A binder for this site on shikimate kinase from Oscillospiraceae had to cope with mixed chemistry. Nonpolar side chains lay among acidic and basic ones, on both helices and loops, and covering the former risked stripping water from the latter.

Target sequence: MSRLSQINIVLCGFMGCGKTTIGKMLAERTGRKFMDTDQYIEESQKMEIPEIFSRQGEEYFRYLEYRACCDLAKMQNLVISTGGGALTFKRNAEVLRKTGEIVLLEADLETLWERLKDDTTRPLLQRVNKRQIMTDLYERRLPFYRENSTMTVDASMSPMKVCDEIIRMLRQKYA

Starting binder, a 72-residue minibinder: SLREAAEFFFEMYDYLSRKAKEFLDKLVEEYLNGEISEEELERKFRKGIKRFPALRALEENGYLKYLAEMRR

Predicted starting complex, target first:
Amino acid sequence: MSRLSQINIVLCGFMGCGKTTIGKMLAERTGRKFMDTDQYIEESQKMEIPEIFSRQGEEYFRYLEYRACCDLAKMQNLVISTGGGALTFKRNAEVLRKTGEIVLLEADLETLWERLKDDTTRPLLQRVNKRQIMTDLYERRLPFYRENSTMTVDASMSPMKVCDEIIRMLRQKYA
Amino acid sequence: SLREAAEFFFEMYDYLSRKAKEFLDKLVEEYLNGEISEEELERKFRKGIKRFPALRALEENGYLKYLAEMRR
């Protein structure tokens, strides 16, 4: 009980899995503060991530991402939504798992595609092989998410049911 | 590579402001539909970078070259 209230809940998963929606709902239901690693970086740098890449390069962005993971891991009682690439790097997962559980929001590619094809980009812009790009990224990243997570939940369920299941699994583990 | 350019764009698009997304979507549509030349795409895109600095990351990571290949 007291140990459960101290740990961070870290969400990882491919785009469309619901990290932000589920994360905010989970934070509210567990009395935790919601934090987003990408937003944390942008606020600390006062700059959008693509501009960080342009001005300072990918290597520096990955350093900032690692620092964000370190900073948030020192806090307690958070729900942490991680950027899409963050948990493909083992060093970030190692830091975050010291003080939290890393929950993979897993869904098959077809489910994620159905959620994204209407919501994230205009149809015309997406005619440039969005499905193939998404497939390639999904297949490349999924093994890292699985290796680096400590728990997995079926994210094809509604956000409410996903939150219920995460809470159930955490209560079981920290009972 | 062209694959890397496409993946960078796919990941970075959601970080763009609403107005930057609208600008980019319209410009790309015009180009892919054949309404503007590659030279005109480059000129308009670079002008757009002045208003939306985040778009520079796309150019630097080969996005315009990727679009040219896709129109072929």

All structures and binding outcomes here were computed, and none was measured. Each step was made on, and compared with, the best design so far, called the parent. Substitutions always refer to the binder.

## Step 1: R3K, E7W, D14A, A54R

These substitutions seemed to hurt predicted binding badly, and the starting design remained the parent. In its first helix, R3 and E7 had formed salt bridges with target D136 and R140, while D14 had no steady partner. A54, in the fourth helix, had rested on target P50. The variant had no reliable modelled placement, so the loss could not be traced to any one change.

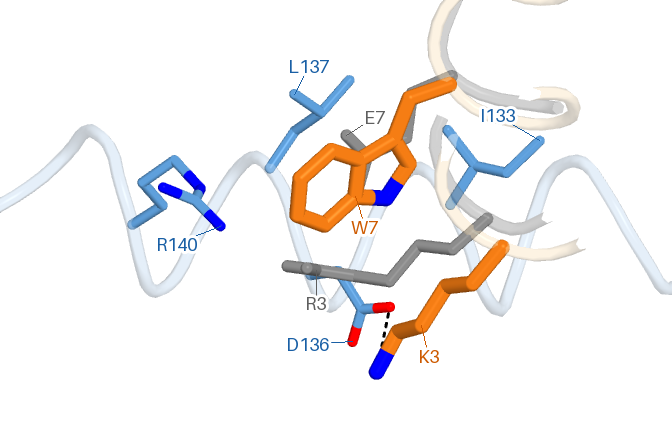
E7W and R3K near target I133, D136, L137 and R140, with old side chains gray, new ones orange and target residues blue. Only one of the repeated predictions is pictured each time, with dashes for its possible hydrogen bonds; the text follows the consensus of the predictions, so the two can differ.

## Step 2: E11I, Y66E

This pair brought a predicted affinity gain and became the parent. Position 11 traded a salt bridge with target R141 for packing against target L137, a natural partner for isoleucine. Position 66, in the fifth helix, made only glancing contact before and after. Binder L2 also gained contact with target L124 and V128, and E7 no longer sat close to the like-charged target D136. Added nonpolar packing plausibly helped, though neither substitution was tested alone.

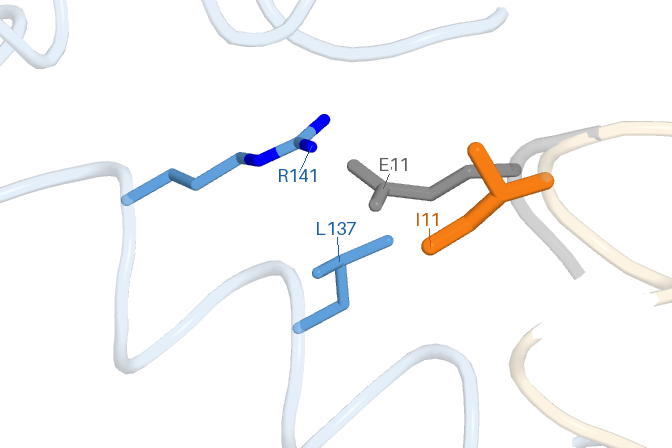
E11I with target L137 and R141.

## Step 3: A5L, A6F, M12F, E60P

This set made the binder much worse in the prediction and was dropped. In the parent, A5 grazed target L124, A6 touched target V128, M12 lay against target P50 and F53, and E60 hydrogen-bonded to target S54. No dependable pose emerged. Larger side chains may have crowded the first helix, and proline, lacking a backbone NH, may have disturbed the fourth.

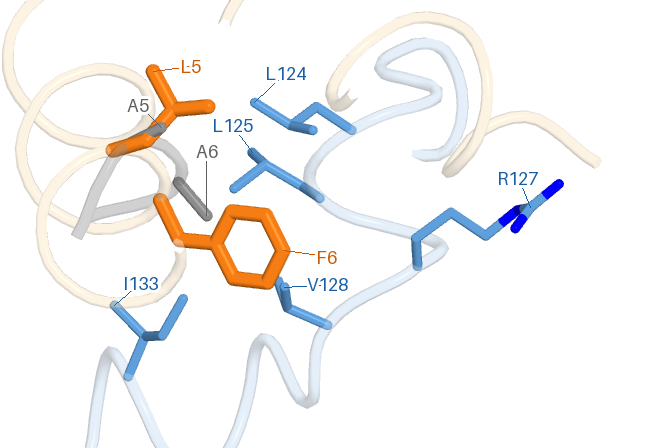
A6F and A5L near target L124, L125, V128 and I133, with the variant laid onto the parent's pose.

## Step 4: A6N, M12E, E60K

These changes seemed to weaken computed binding severely, so the parent stayed. Again the model could not place the binder with confidence. Asparagine and glutamate replaced nonpolar residues that had faced target V128, P50 and F53, which offer little to compensate a polar group for lost water. That was a possible cause, but so was altering E60, the partner of target S54.

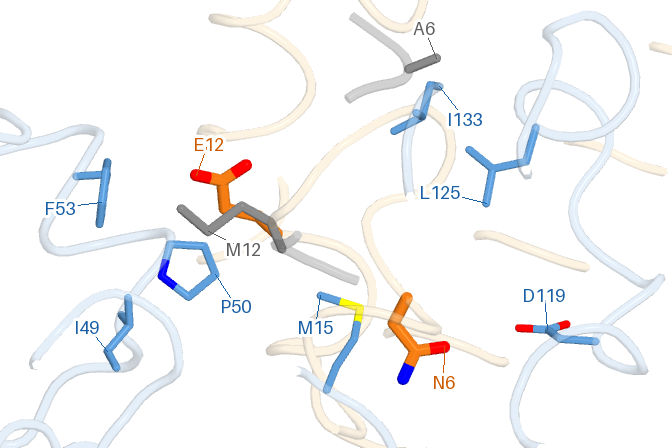
A6N and M12E near target I49, P50, F53 and L125, with the variant laid onto the parent's pose.

## Step 5: R3N, D25Y, M70F

Predicted affinity came out about the same, and the parent was retained. N3 gave up the salt bridge to target D136. In the second helix, Y25 exchanged a salt bridge to target R122 for packing on target T120 and P123. F70 still touched target R127 but lost methionine's backbone hydrogen bond there and its contact with target P123 and L124. Binder Y13 gained hydrogen bonding to target T121, so gains and losses may have cancelled.

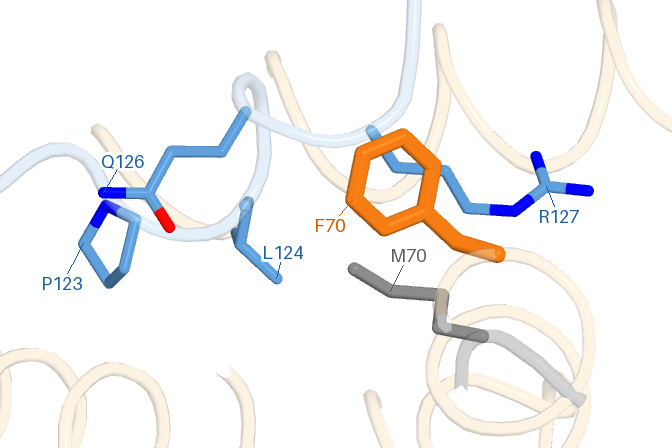
M70F with target P123, L124, Q126 and R127.

## Step 6: E7W, L16F

The pair made the binder worse in the model and was not kept. W7 spread across target I133, D136, L137 and R140 but could not reproduce glutamate's salt bridge to R140. F16, in a loop, settled on target P50, which leucine had only brushed. Meanwhile binder F10 lost target L137 and binder R3 lost target I133. The larger rings apparently did not repay the charge pair and packing that were lost.

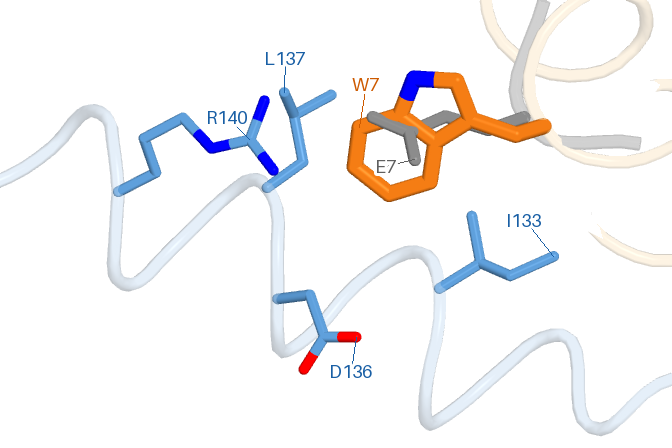
E7W with target I133, D136, L137 and R140.

## Step 7: F10L, Y13Q, Y15M, E66P

This combination seemed to hurt predicted binding greatly and was discarded, with no trustworthy pose. F10 had nestled among target M15, L125, K130, I133, M134 and L137. Y13 had hydrogen-bonded to target R122, and Y15 to target D38 while also covering target I49 and P50. E66 had been marginal. Removing these aromatic rings together probably stripped out much of the first helix's contact surface.

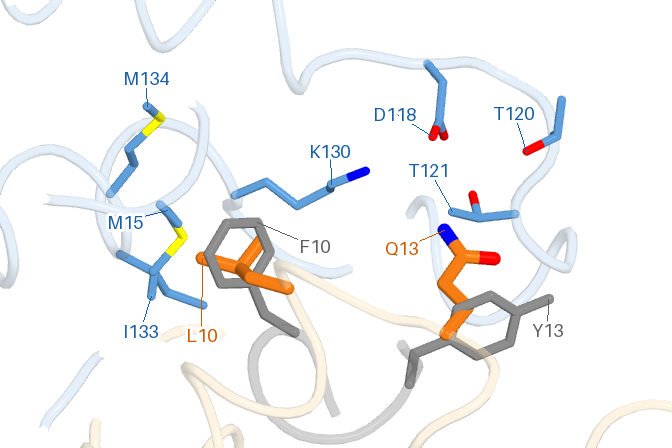
F10L and Y13Q near target M15, T121, K130, I133 and M134.

## Step 8: M12E, L16V, L32E, E60Y

A large affinity loss was predicted, leaving the parent in place. No convincing complex was modelled. Glutamates replaced M12, which had covered target P50 and F53, and L32, which had touched target P123, so burying charge may have been costly. L16 had been peripheral. As in steps 3 and 4, M12 and E60 changed together, so their roles could not be separated.

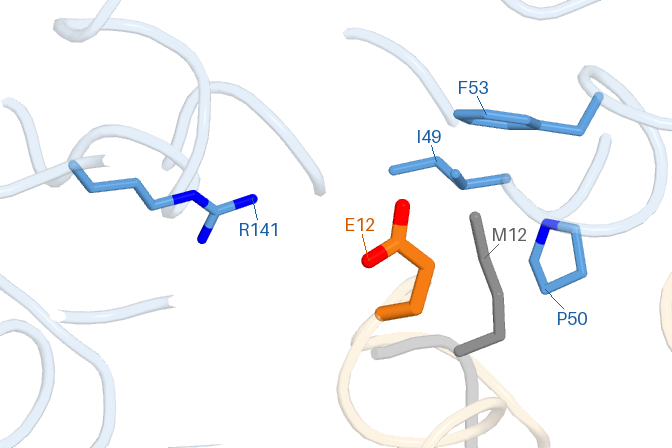
M12E near target I49, P50, F53 and R141, with the variant laid onto the parent's pose.

## Step 9: F8Y, I11Y, A54R, Y63M

The binder was expected to bind far worse with these changes, which were rejected. In the parent, F8 skimmed target F53, I11 met target L137, A54 sat against target E48 and P50, and Y63 touched target L124. The variant's placement was too uncertain to interpret. Arginine at 54 might have seemed suited to the nearby acid, but it may have needed more room than alanine's spot allowed.

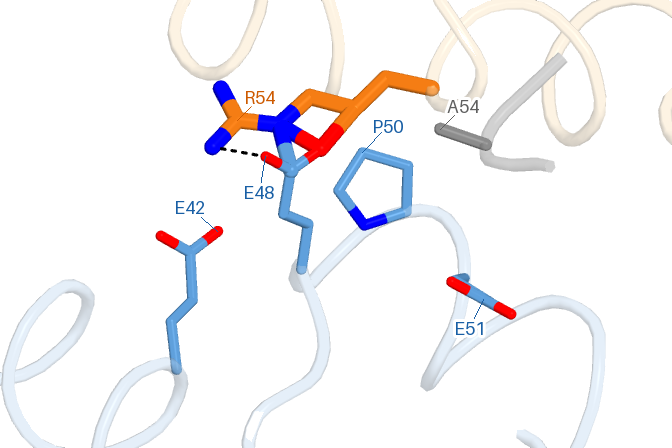
A54R near target E42, E48, P50 and E51.

## Step 10: A6G, I49V, E66Y

These substitutions seemed to help modelled binding and were carried forward. The restored Y66 hydrogen-bonded to the backbone of target V128 and leaned on target I133. G6 only grazed I133, and position 49 stayed off the interface. The pose shifted: binder V28 reached target L124 and binder L32 engaged target R127, while binder L2 lost its hold. Removing alanine's methyl may have allowed an arrangement in which tyrosine contributed more than it had originally.

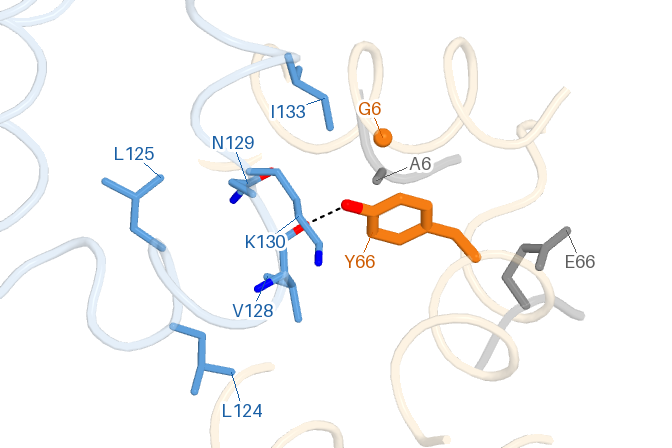
E66Y and A6G with target L125, V128, N129 and I133.

## Step 11: K21E, A54Q

The prediction was a steep drop in affinity, and the step 10 design remained the parent. K21 had only brushed target T121, whereas A54 had sat directly on target P50. Without a credible pose the cause stayed open. Still, another longer side chain at 54 had accompanied a large loss, suggesting limited space, although the charge reversal at 21 could also have mattered.

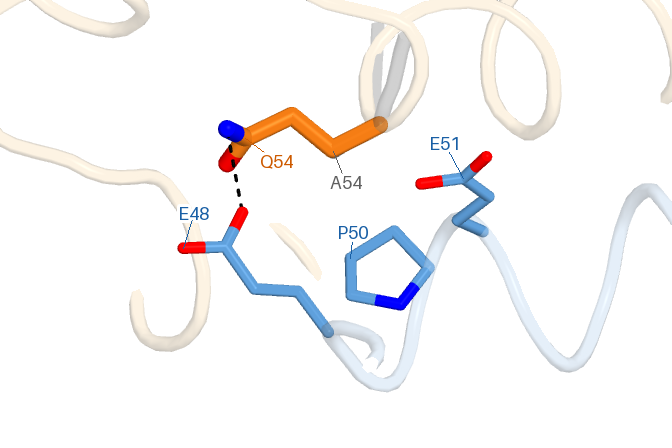
A54Q near target E48, P50 and E51.

## Step 12: I11E, Y13F, V28E, A54K

This set made predicted binding far worse and was set aside. In a shifted pose, E11, E28 and K54 formed salt bridges with target R141, K130 and E48, respectively. However, F13, lacking the hydroxyl, lost the hydrogen bond to target T121's backbone and the contact with target R122. Position 28 left target L124, position 54 left target P50, and binder R3 and L32 lost their partners. The new charge pairs apparently could not replace the earlier fit.

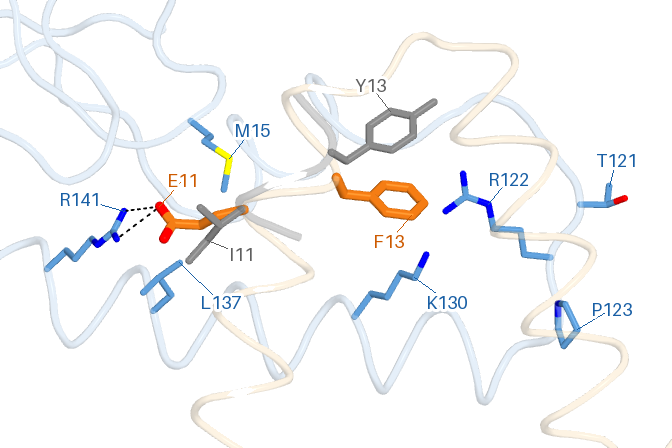
I11E and Y13F with target T121, R122, K130, L137 and R141.

## Step 13: E29F, Y66V

These changes seemed to hurt computed binding, so the parent stood. V66 kept neither tyrosine's hydrogen bond to target V128's backbone nor its contact with target I133. F29 found no steady partner where glutamate had grazed target L124, and binder Y15 lost its hydrogen bond to target D38. In this pose, position 66 appeared to benefit from tyrosine's reach and hydroxyl.

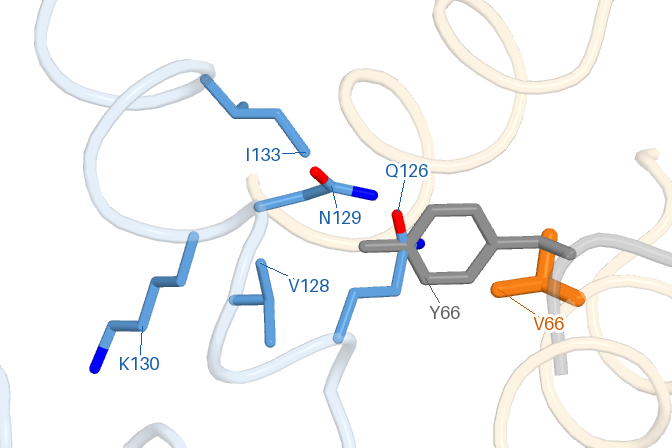
Y66V near target V128, N129, K130 and I133.

## Step 14: S17E, D25E

A large loss of affinity was predicted, and the pair was not adopted. S17, in a loop, had lain at the edge of target E48, and D25 had rested on target P123. The variant could not be placed reliably. Repulsion between E17 and target E48 was one possibility. Size alone was a poor explanation at 25, since tyrosine had been tolerated there in an earlier parent.

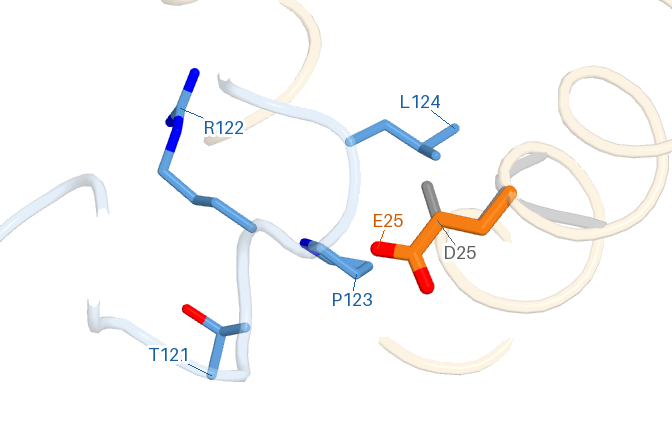
D25E near target T121, R122, P123 and L124, with the variant laid onto the parent's pose.

## Step 15: R3A, Y13H, Y66S

The model had this variant binding worse, and the parent was unchanged. A3 lost the salt bridge to target D136. H13 stayed against target R122 and hydrogen-bonded to it instead of to target T121's backbone. S66 made no steady contact, and binder Y15 again lost its bond to target D38. Echoing step 13, this suggested that a hydroxyl at 66 was of little use on a short side chain.

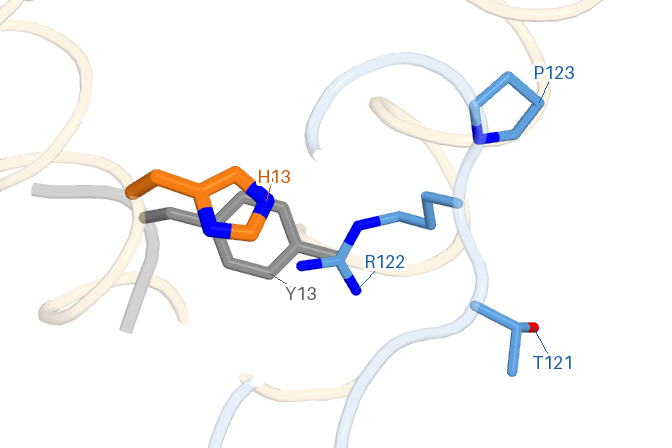
Y13H with target T121, R122 and P123.

## Step 16: R18P, A57V, N61R, M70R

This set seemed to improve predicted binding and became the parent. In the fourth helix, V57 extended alanine's contact with target P50 to target F53 and S54. R70 hydrogen-bonded to the backbone of target R127 and lay against target K130 despite their like charges, whereas methionine had only grazed the target. Position 18 remained off the interface, and R61 made slight contact. Binder F10 also gained target L116. V57 and R70 were plausible contributors, but neither was isolated.

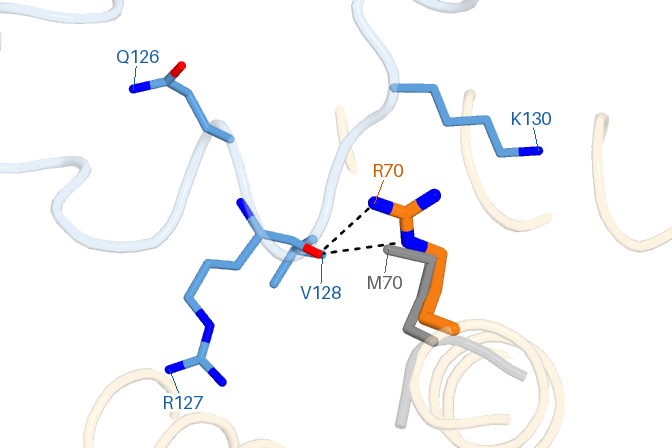
M70R with target Q126, R127, V128 and K130.

## Step 17: E7D, D14Q, Y15V, L32W

Predicted affinity fell sharply, and the parent was kept. D7 preserved the salt bridge to target R140 but no longer reached target L137. Q14 touched target M15 instead of pairing with target R122. V15 retained target I49 and P50 but lost D38, and W32 moved from target R127 to L125. The pose shifted, costing binder R3 and F9 their contacts. Several modest mismatches may have added up.

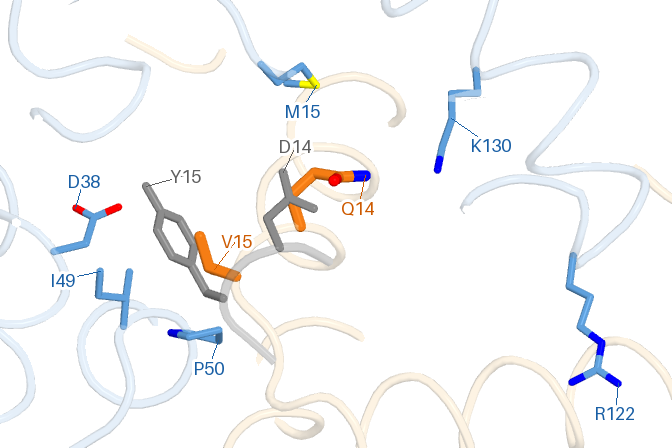
Y15V and D14Q with target M15, D38, I49, P50 and R122.

## What the predictions favored

The best design came from step 16 and was predicted to bind far better than the start, with a confidently modelled interface. It carried A6G, E11I, R18P, I49V, A57V, N61R and M70R, with Y66 restored.

Final sequence: SLREAGEFFFIMYDYLSPKAKEFLDKLVEEYLNGEISEEELERKFRKGVKRFPALRVLEERGYLKYLAERRR

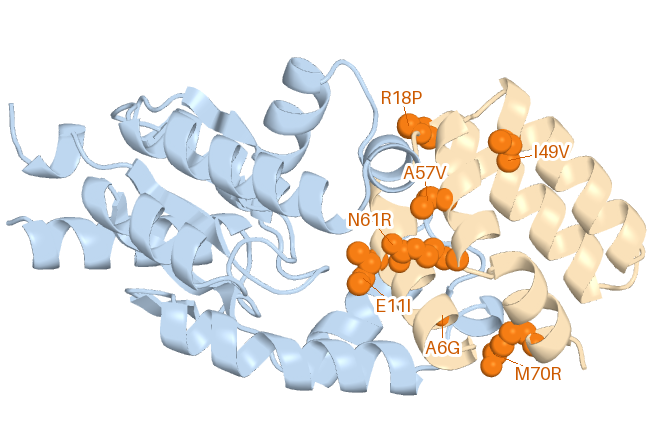
The final complex, with the target pale blue, the binder pale orange and side chains that differ from the start as orange spheres.

The predictions favored a nonpolar centre on the binder's first helix: aromatic F10 among target M15, L116, L125, I133, M134 and L137, I11 on target L137, and F9 on target V128. The target patch around I49, P50 and F53 suited binder F8, M12 and Y15, with compact A54 and V57 alongside.

Around that centre, they favored side chains able to reach the target's loop backbone, with Y13 bonding to target T121, Y66 to target V128 and R70 to target R127. Binder V28 and L32 supplied packing on target L124 and R127. Binder R3, E7 and D14 paired with target D136, R140 and R122, and E60 bonded to target S54, though R3 was replaced once with little net change.

The changes to avoid, mostly inferred from combined substitutions, were larger residues at 6 or 54, charge or a ring at 12, tryptophan at 7, short side chains at 66 in the final pose, and removal of the first helix's aromatic rings. The predictions did not favor extra salt bridges gained at the expense of close packing.